# Nanobody variants against a bacterial YjdM domain

The target is a bacterial YjdM C-terminal domain-containing protein: MWKDAHGNVLQDGDTVTLIKDLKVKGSSSVLKVGTKVKNIRLVEGDHDIDCRIDGFGSMQLKSEFVKKV

The starting nanobody, numbered sequentially along its chain: QVQLVESGGGLVQAGDSLRLACAASGITDSIEIMGWFRQAPGKEREYIARILWSTGNTYYADSVKGRYTISRDNAKNTAYLQMNSLKPEDTANYYCAADGLYIYPRGQSPYDYWGQGTQVTVSS

Predicted starting complex, target first:
């Protein structure tokens, strides 16, 4: 069961927002607090969320860095 | 850079408890998450638990179902894994990992820093 930073249960297709600035690994770019990430997919393993970010493509992030909208 | 050193592994009997420690040193101010993984011989690495350094919030894989507790000591830059009611199936190398506030391209490891591992062997 995957939960956001506040303990809310996450599901495939949810929209979340970043609660912290996240550096894009391998880039000088930073995604700012409040950035929306739509249509997430939850995955097993050492990260929780697959998503797509405009300008960066397919990305992965940990659920403790997001809040469910 | 960050160095992670695990300790506390050993040979125990089924039903015993162990406490693993992961001490971080170096440039540790960028660490936001510390986590524990394990790998049994011939098997893929398995996520166990992680702790958010700033808040102490904890996250656990379903496979450890209330038997393991992750905690931290910020003054020592150390994360702990308390393992209770150990079973032979818990036998593995246990690895500590650490990461900062990152988002990753698909296919990259989400943890930049890894320890060398500590062996836990649980006999029946």
């Amino acid at each position: 069961m995957w939960k956001d930073a506040h303990g809310n249960v996450l599901q495939d297709g949810d929209t979340v927002t970043l609660i912290k600035d996240l550096k894009v690994k391998g880039s000088s770019s930073v995604l700012k607090v409040g950035t929306k990430v739509k249509n997430i997919r939850l995955v097993e393993g050492d990260h929780d969320i697959d998503c797509r970010i405009d300008g960066f493509g397919s990305m992965q992030l940990k659920s403790e860095f997001v809040k469910k909208v | 850079q960050v160095q992670l050193v695990e300790s506390g592994g050993g040979l125990v009997q089924a039903g015993d408890s162990l406490r693993l420690a992961c001490a971080a040193s170096g440039i540790t101010d960028s660490i936001e998450i510390m986590g524990w993984f394990r790998q049994a011989p011939g098997k893929e690495r398995e996520y166990i638990a992680r702790i958010l350094w700033s808040t102490g919030n904890t996250y656990y894989a379903d496979s450890v179902k209330g038997r393991y507790t992750i905690s931290r000591d910020n003054a020592k830059n150390t994360a702990y894994l308390q393992m209770n009611s150990l079973k032979p199936e818990d036998t593995a190398n246990y690895y500590c990992a650490a990461d900062g506030l990152y988002i990753y391209p698909r296919g990259q490891s989400p943890y930049d820093y890894w320890g060398q591992g500590t062996q836990v062997t649980v006999s029946s």

Every structure and every effect on binding here is a computational prediction, with nothing measured.

## S54W and R106K

This variant should bind about as well as the incumbent, the best design so far, which here is the starting nanobody. In CDR2, Ser54 only grazes the target's Lys20, and tryptophan finds no lasting partner. In CDR3, Lys106 keeps arginine's backbone hydrogen bond to the target's Ser58, a bond that needs no particular side chain. Neither replacement is kept.

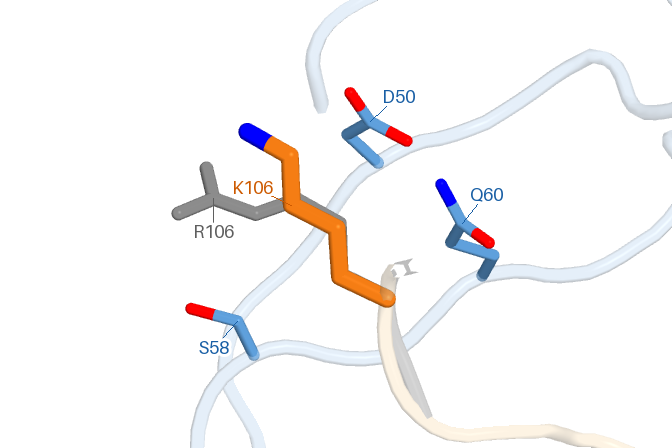
R106K near the target's Asp50, Ser58 and Gln60, with the old side chain in gray, the new one in orange and target residues in blue. Each close-up shows one of several predicted models, with close polar atoms joined by dashes; only those that persist from model to model count as bonds in the text.

## R50N

R50N is a predicted loss for binding. Arg50 in CDR2 forms salt bridges with the target's Asp48 and Glu64, whereas neutral asparagine manages only a hydrogen bond to Glu64. Several CDR3 bonds also disappear. This acidic patch probably needs a long, positive side chain, so arginine stays.

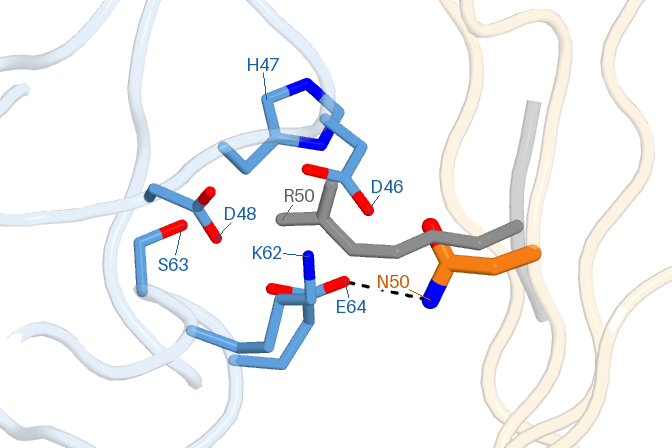
R50N beside target residues Asp46 to Asp48 and Lys62 to Glu64.

## I103F

The I103F form is expected to grip the target less tightly. Ile103 in CDR3 sits in a hydrophobic pocket made of the target's Leu22, Val24, Leu31, Met59 and Leu61. Phenylalanine keeps the backbone bonds and reaches Cys51 and Ile53 there, but loses Val24. The rigid ring may simply fit less well, and isoleucine remains.

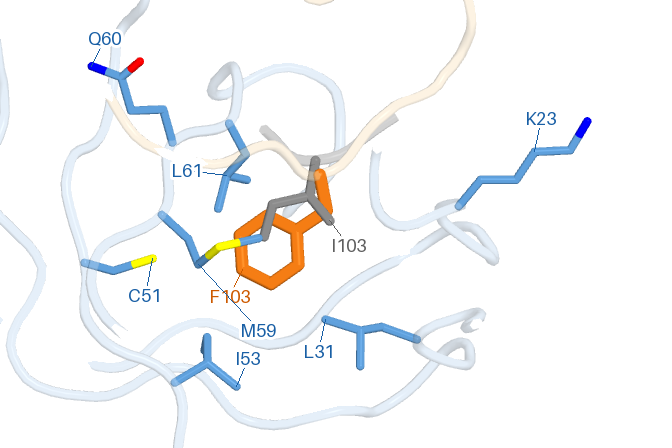
I103F among target residues including Leu31, Cys51, Ile53, Met59 and Leu61.

## L101Y and Y104M

Introduced together, these CDR3 replacements impair predicted binding. Leu101 rests against the target's Lys20, Leu22 and Phe65 and bonds backbone to backbone with Lys23, and tyrosine loses nearly all of this. Met104 keeps its backbone bond to the target's Gln60 and adds contact with His47. Position 101 is the likelier cause, though the pair cannot be separated. Both are dropped.

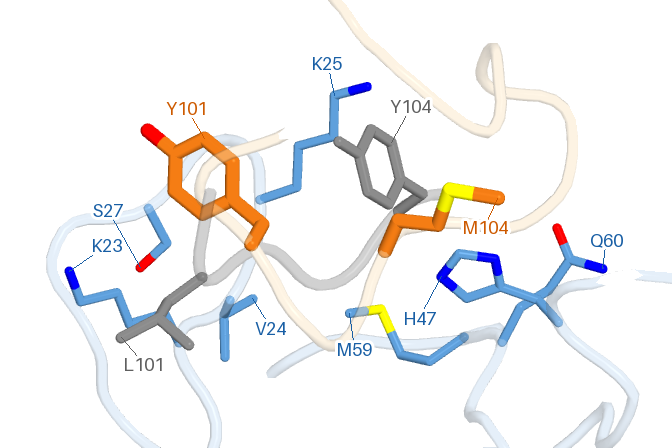
L101Y and Y104M near the target's Lys23, Lys25, His47 and Gln60, with the old binder laid onto the new pose.

## E32P and Y102K

Against the incumbent, the computed outcome is flat. Proline in CDR1 gives up Glu32's salt bridge to the target's Lys20 but still touches Phe65. Lys102 keeps contact with the target's Lys23 and loses Lys25. The lost contacts seem dispensable, but the incumbent stands.

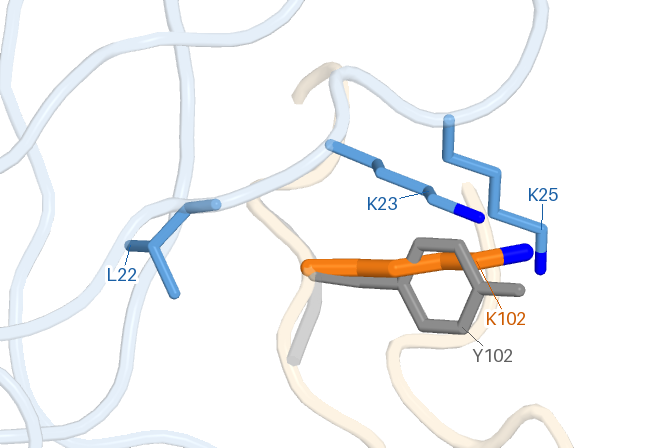
Y102K beside the target's Leu22, Lys23 and Lys25.

## I33K and P110S

With these replacements, the complex is predicted to form less readily. Ile33 in CDR1 lies against the target's Lys62, Glu64 and Phe65. Lysine leaves the last two and puts a positive charge beside Lys62, while the binder's Arg50 loses its bridge to Glu64. Ser110 in CDR3 trades a backbone bond to the target's Lys62 for a hydrogen bond to Asp46. Charge repulsion may contribute, and the pair is discarded.

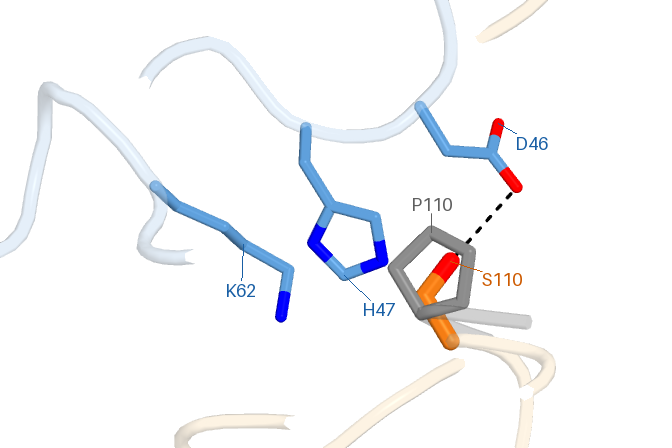
P110S near the target's Asp46, His47 and Lys62.

## I33V

The I33V variant should bind more tightly than the incumbent. Valine, one carbon smaller, keeps the target's Lys62 and Phe65 and releases Glu64. Nearby, the binder's Arg50 settles against Lys62, and Tyr104 gains the target's His47 and Gln60. A compact nonpolar side chain may let its neighbors seat better. This variant becomes the incumbent.

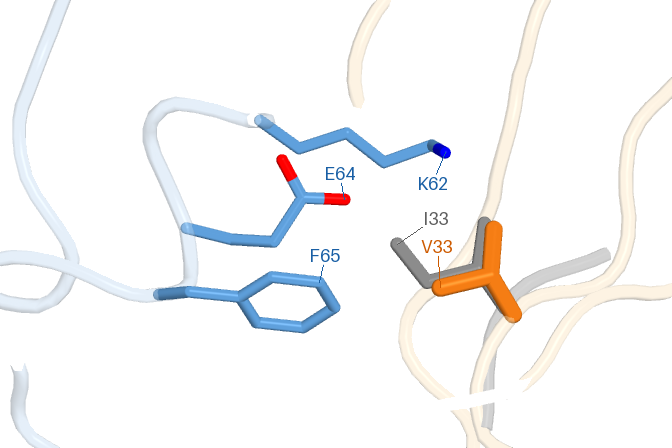
I33V beside the target's Lys62, Glu64 and Phe65.

## L101F and Y102F

This pair is a predicted loss for binding. Phe101 keeps leucine's contacts except for the target's Phe65, while Phe102 touches the target's Lys23 and Lys25 just as tyrosine does. Both variants with a ring at 101 have now fallen behind, hinting at limited room, though each carries a second replacement. The incumbent stays.

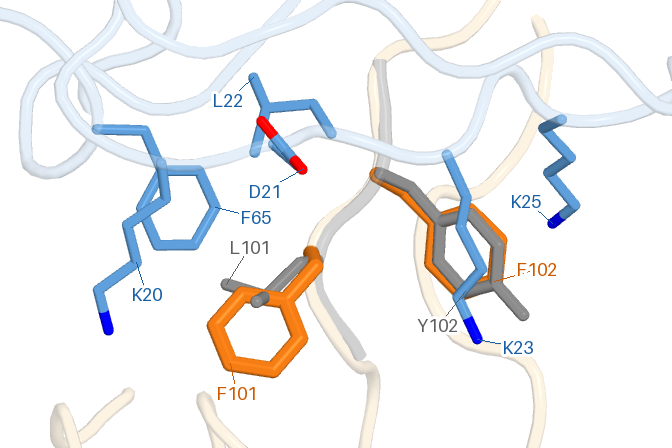
L101F and Y102F near target residues Lys20 to Lys23, Lys25 and Phe65.

## Y59K and P105R

This form of the binder is modelled as gripping more tightly. In CDR2, Tyr59 leans on the target's Glu64, while lysine forms a salt bridge with Asp48, adding positive charge at the acidic patch. Arg105 in CDR3 keeps proline's contact with the target's Met59, and the binder's Gln108 gains a bond to the backbone of Lys25. Either replacement could be responsible, and both carry forward.

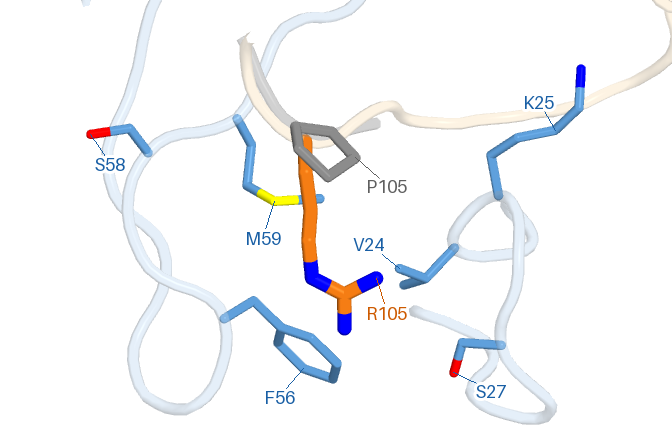
P105R near target residues including Lys25, Phe56, Ser58 and Met59.

## Y102F and Y111A

Together, these have little effect on predicted binding. Phe102 again preserves contact with the target's Lys23 and Lys25, so the hydroxyl looks unnecessary. Ala111 in CDR3 gives up tyrosine's contact with the target's Asp46 at no evident cost. Neither is adopted.

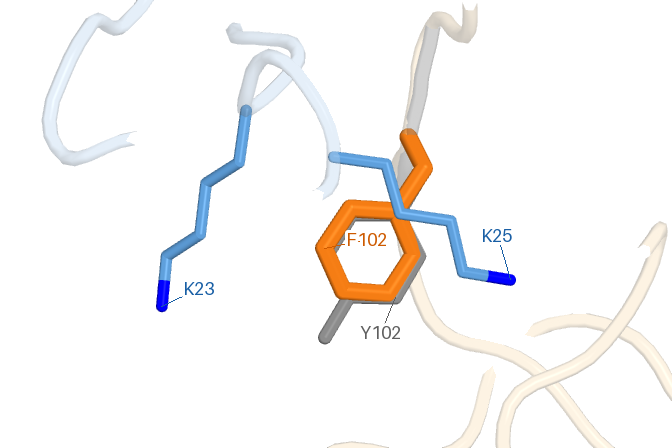
Y102F beside the target's Lys23 and Lys25.

## Y111L and D112T

Here the computed outcome is negative for binding. Leu111 loses the target's Asp46, and Thr112 loses aspartate's salt bridge to the target's Lys25. Since alanine at 111 was tolerated in the previous pair, the missing bridge is the stronger suspect, although leucine may have its own cost. Both are dropped.

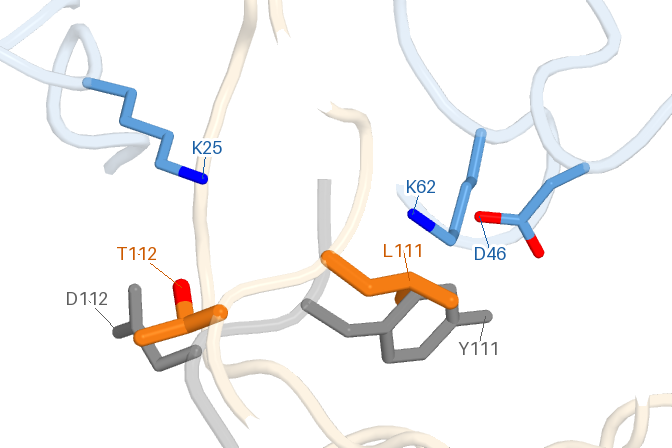
Y111L and D112T near the target's Lys25, Asp46 and Lys62.

## N57L

If the binder undergoes N57L, the complex should form more readily. Asn57 in CDR2 only brushes the target's Ala5 and Glu64, whereas leucine rests against Glu64. The binder's Lys59 also gains a hydrogen bond to the backbone of the target's Lys3. A nonpolar side chain may cover this edge of the interface better, and Leu57 joins the incumbent.

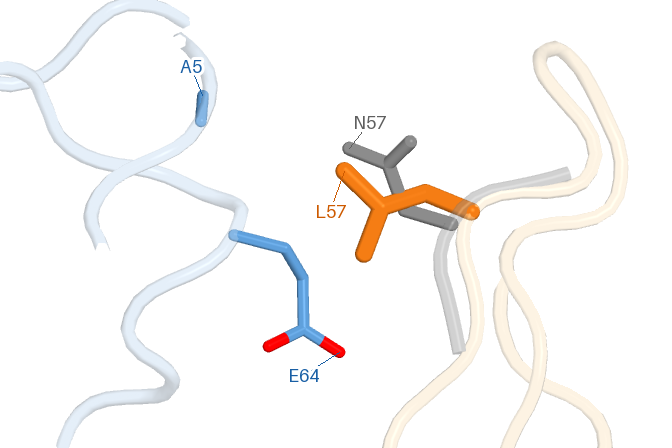
N57L near the target's Ala5 and Glu64.

## Y102W

The Y102W variant should bind less tightly than the incumbent. Tryptophan keeps the target's Lys23 and Lys25 and adds Val24, so the contacts do not explain the decline. Tyrosine is retained.

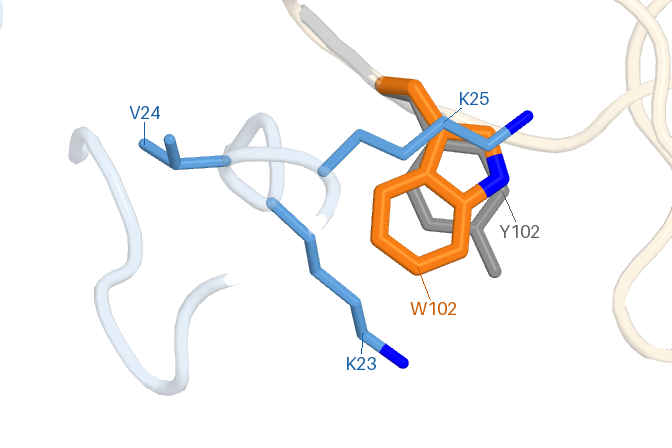
Y102W beside the target's Lys23, Val24 and Lys25.

## L101N and Q108Y

This pair is predicted to be binding-neutral. Asn101 loses the target's Leu22 and Phe65, but keeps the backbone bond to Lys23 and hydrogen-bonds to Lys20. Tyr108 in CDR3 still touches the target's Lys25, without glutamine's hydrogen bond. Size may therefore matter more than hydrophobicity at 101. The incumbent is unchanged.

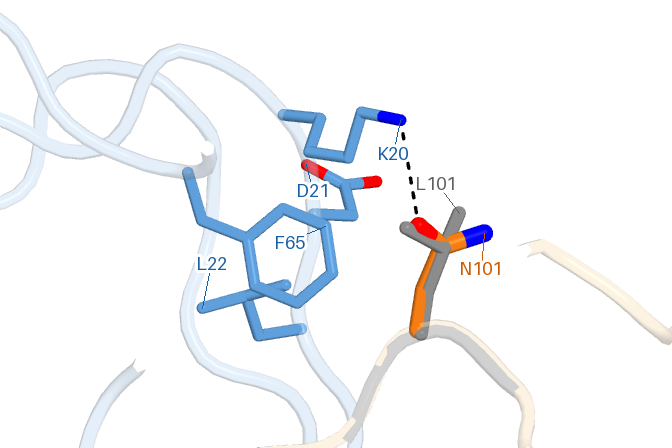
L101N near the target's Lys20, Asp21, Leu22 and Phe65.

## L52A and P110G

The form with both replacements is expected to grip more tightly. Ala52 in CDR2 largely gives up leucine's contacts with the target's Glu64 and Phe65, while position 110 makes little contact as either proline or glycine. Meanwhile, the binder's Glu32 and Val33 move onto Phe65, and Val33 also meets the target's Lys62. Less bulk or a more flexible CDR3 may let CDR1 settle in. Both are kept.

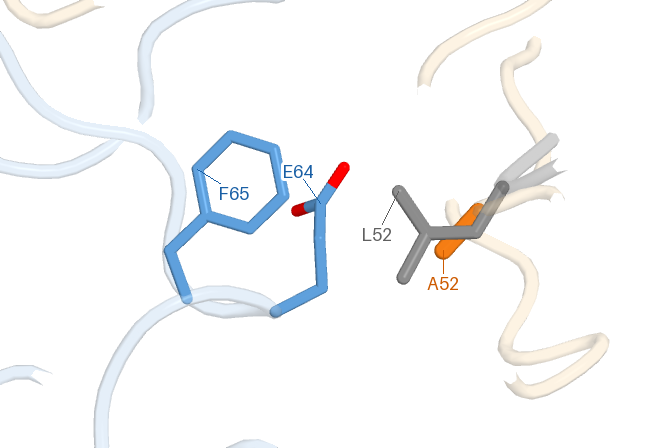
L52A near the target's Glu64 and Phe65.

## G107R

In this binder, G107R leaves predicted binding about the same. The backbone of Gly107 in CDR3 bonds to the target's Gln60, while arginine holds no stable contact. The binder's Arg106 also loses its bond to the target's Ser58. A new salt bridge from the binder's Asp99 to the target's Lys25 may compensate. Glycine stays.

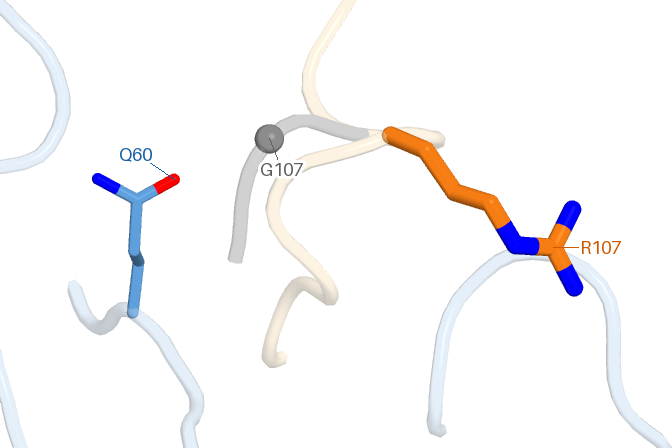
G107R near the target's Gln60.

## L57F

The computed result for L57F is level with the incumbent. Leu57 now touches the target's Ala5, and phenylalanine extends this to Ser63 and Glu64. The binder's Lys59, however, swaps hydrogen bonds to the target's Lys3 and Ser63 for a bridge to Asp48. The changes seem to cancel, and leucine remains.

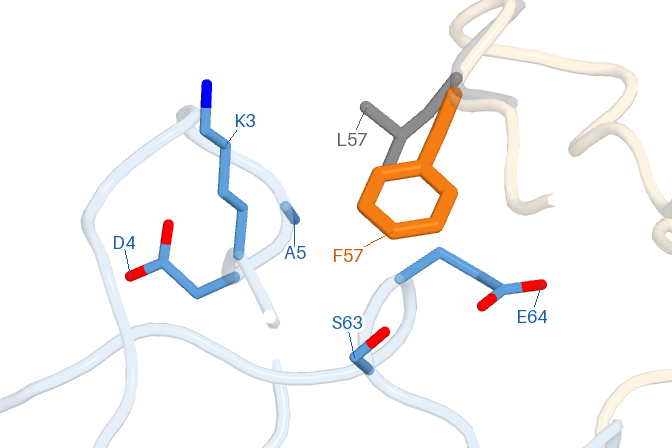
L57F near the target's Lys3, Asp4, Ala5, Ser63 and Glu64.

## R50S

With R50S, the complex is predicted to form far less readily. Arg50 by now bridges the target's Asp46, Asp48 and Glu64 and bonds to the backbone of Asp46, while serine only just reaches Glu64. The binder's Lys59 picks up bridges to Asp48 and Glu64, but these do not make up the loss. As with asparagine, a short neutral side chain seems unable to serve this patch, and arginine stays.

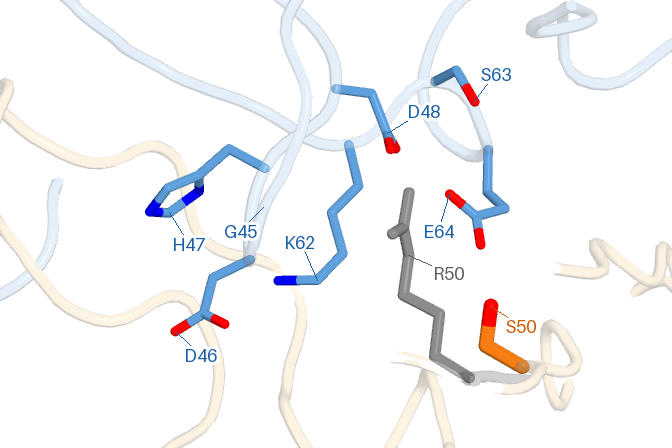
R50S beside target residues Gly45 to Asp48 and Lys62 to Glu64.

## R106D

The R106D variant should bind about as well as the incumbent. Aspartate loses arginine's backbone bond to the target's Ser58 and its contact with Gln60, while the binder's Asp99 gains a bridge to the target's Lys25. Even a charge reversal is tolerated, suggesting that this part of the loop contributes little. It is not adopted.

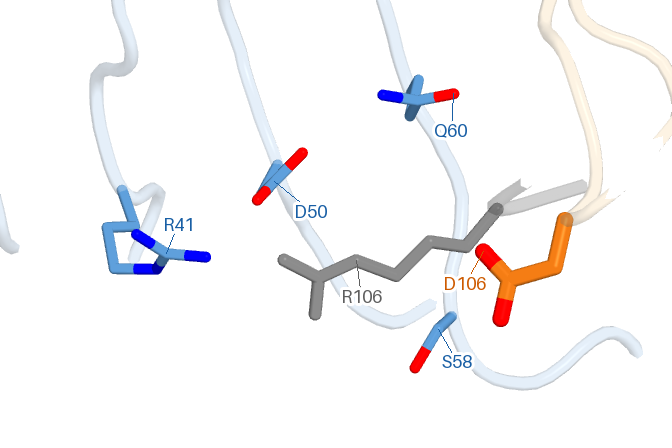
R106D near the target's Arg41, Asp50, Ser58 and Gln60.

## What this target wants from a binder

The best design carries I33V, L52A, N57L, Y59K, P105R and P110G. It is predicted to bind far better than the starting nanobody, with a confidently modelled interface.

Its sequence: QVQLVESGGGLVQAGDSLRLACAASGITDSIEVMGWFRQAPGKEREYIARIAWSTGLTKYADSVKGRYTISRDNAKNTAYLQMNSLKPEDTANYYCAADGLYIYRRGQSGYDYWGQGTQVTVSS

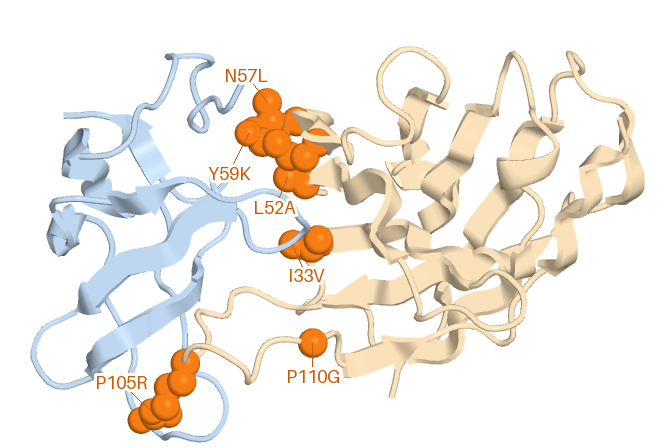
The final complex, with the target in pale blue, the binder in pale orange and side chains that differ from the start as orange spheres.

The predictions favor two anchors on the binder. Arg50 supplies a long, positive side chain to the target's Asp46, Asp48 and Glu64. Ile103 puts a branched aliphatic side chain into the hydrophobic pocket, amid backbone bonds from binder residues 101, 103 and 104 to the target's Lys23, Lys25 and Gln60.

Around these anchors, the predictions favor compact, nonpolar valine at binder position 33 and leucine or phenylalanine at 57. Lys59 with Arg105, and Ala52 with Gly110, help as pairs. Asp112, facing the target's Lys25, is probably worth keeping, while positions 106 and 107 tolerate change.

They disfavor short neutral residues at 50, phenylalanine at 103 and tryptophan at 102. On the weaker evidence of paired replacements, they also argue against aromatic rings at 101 and lysine at 33.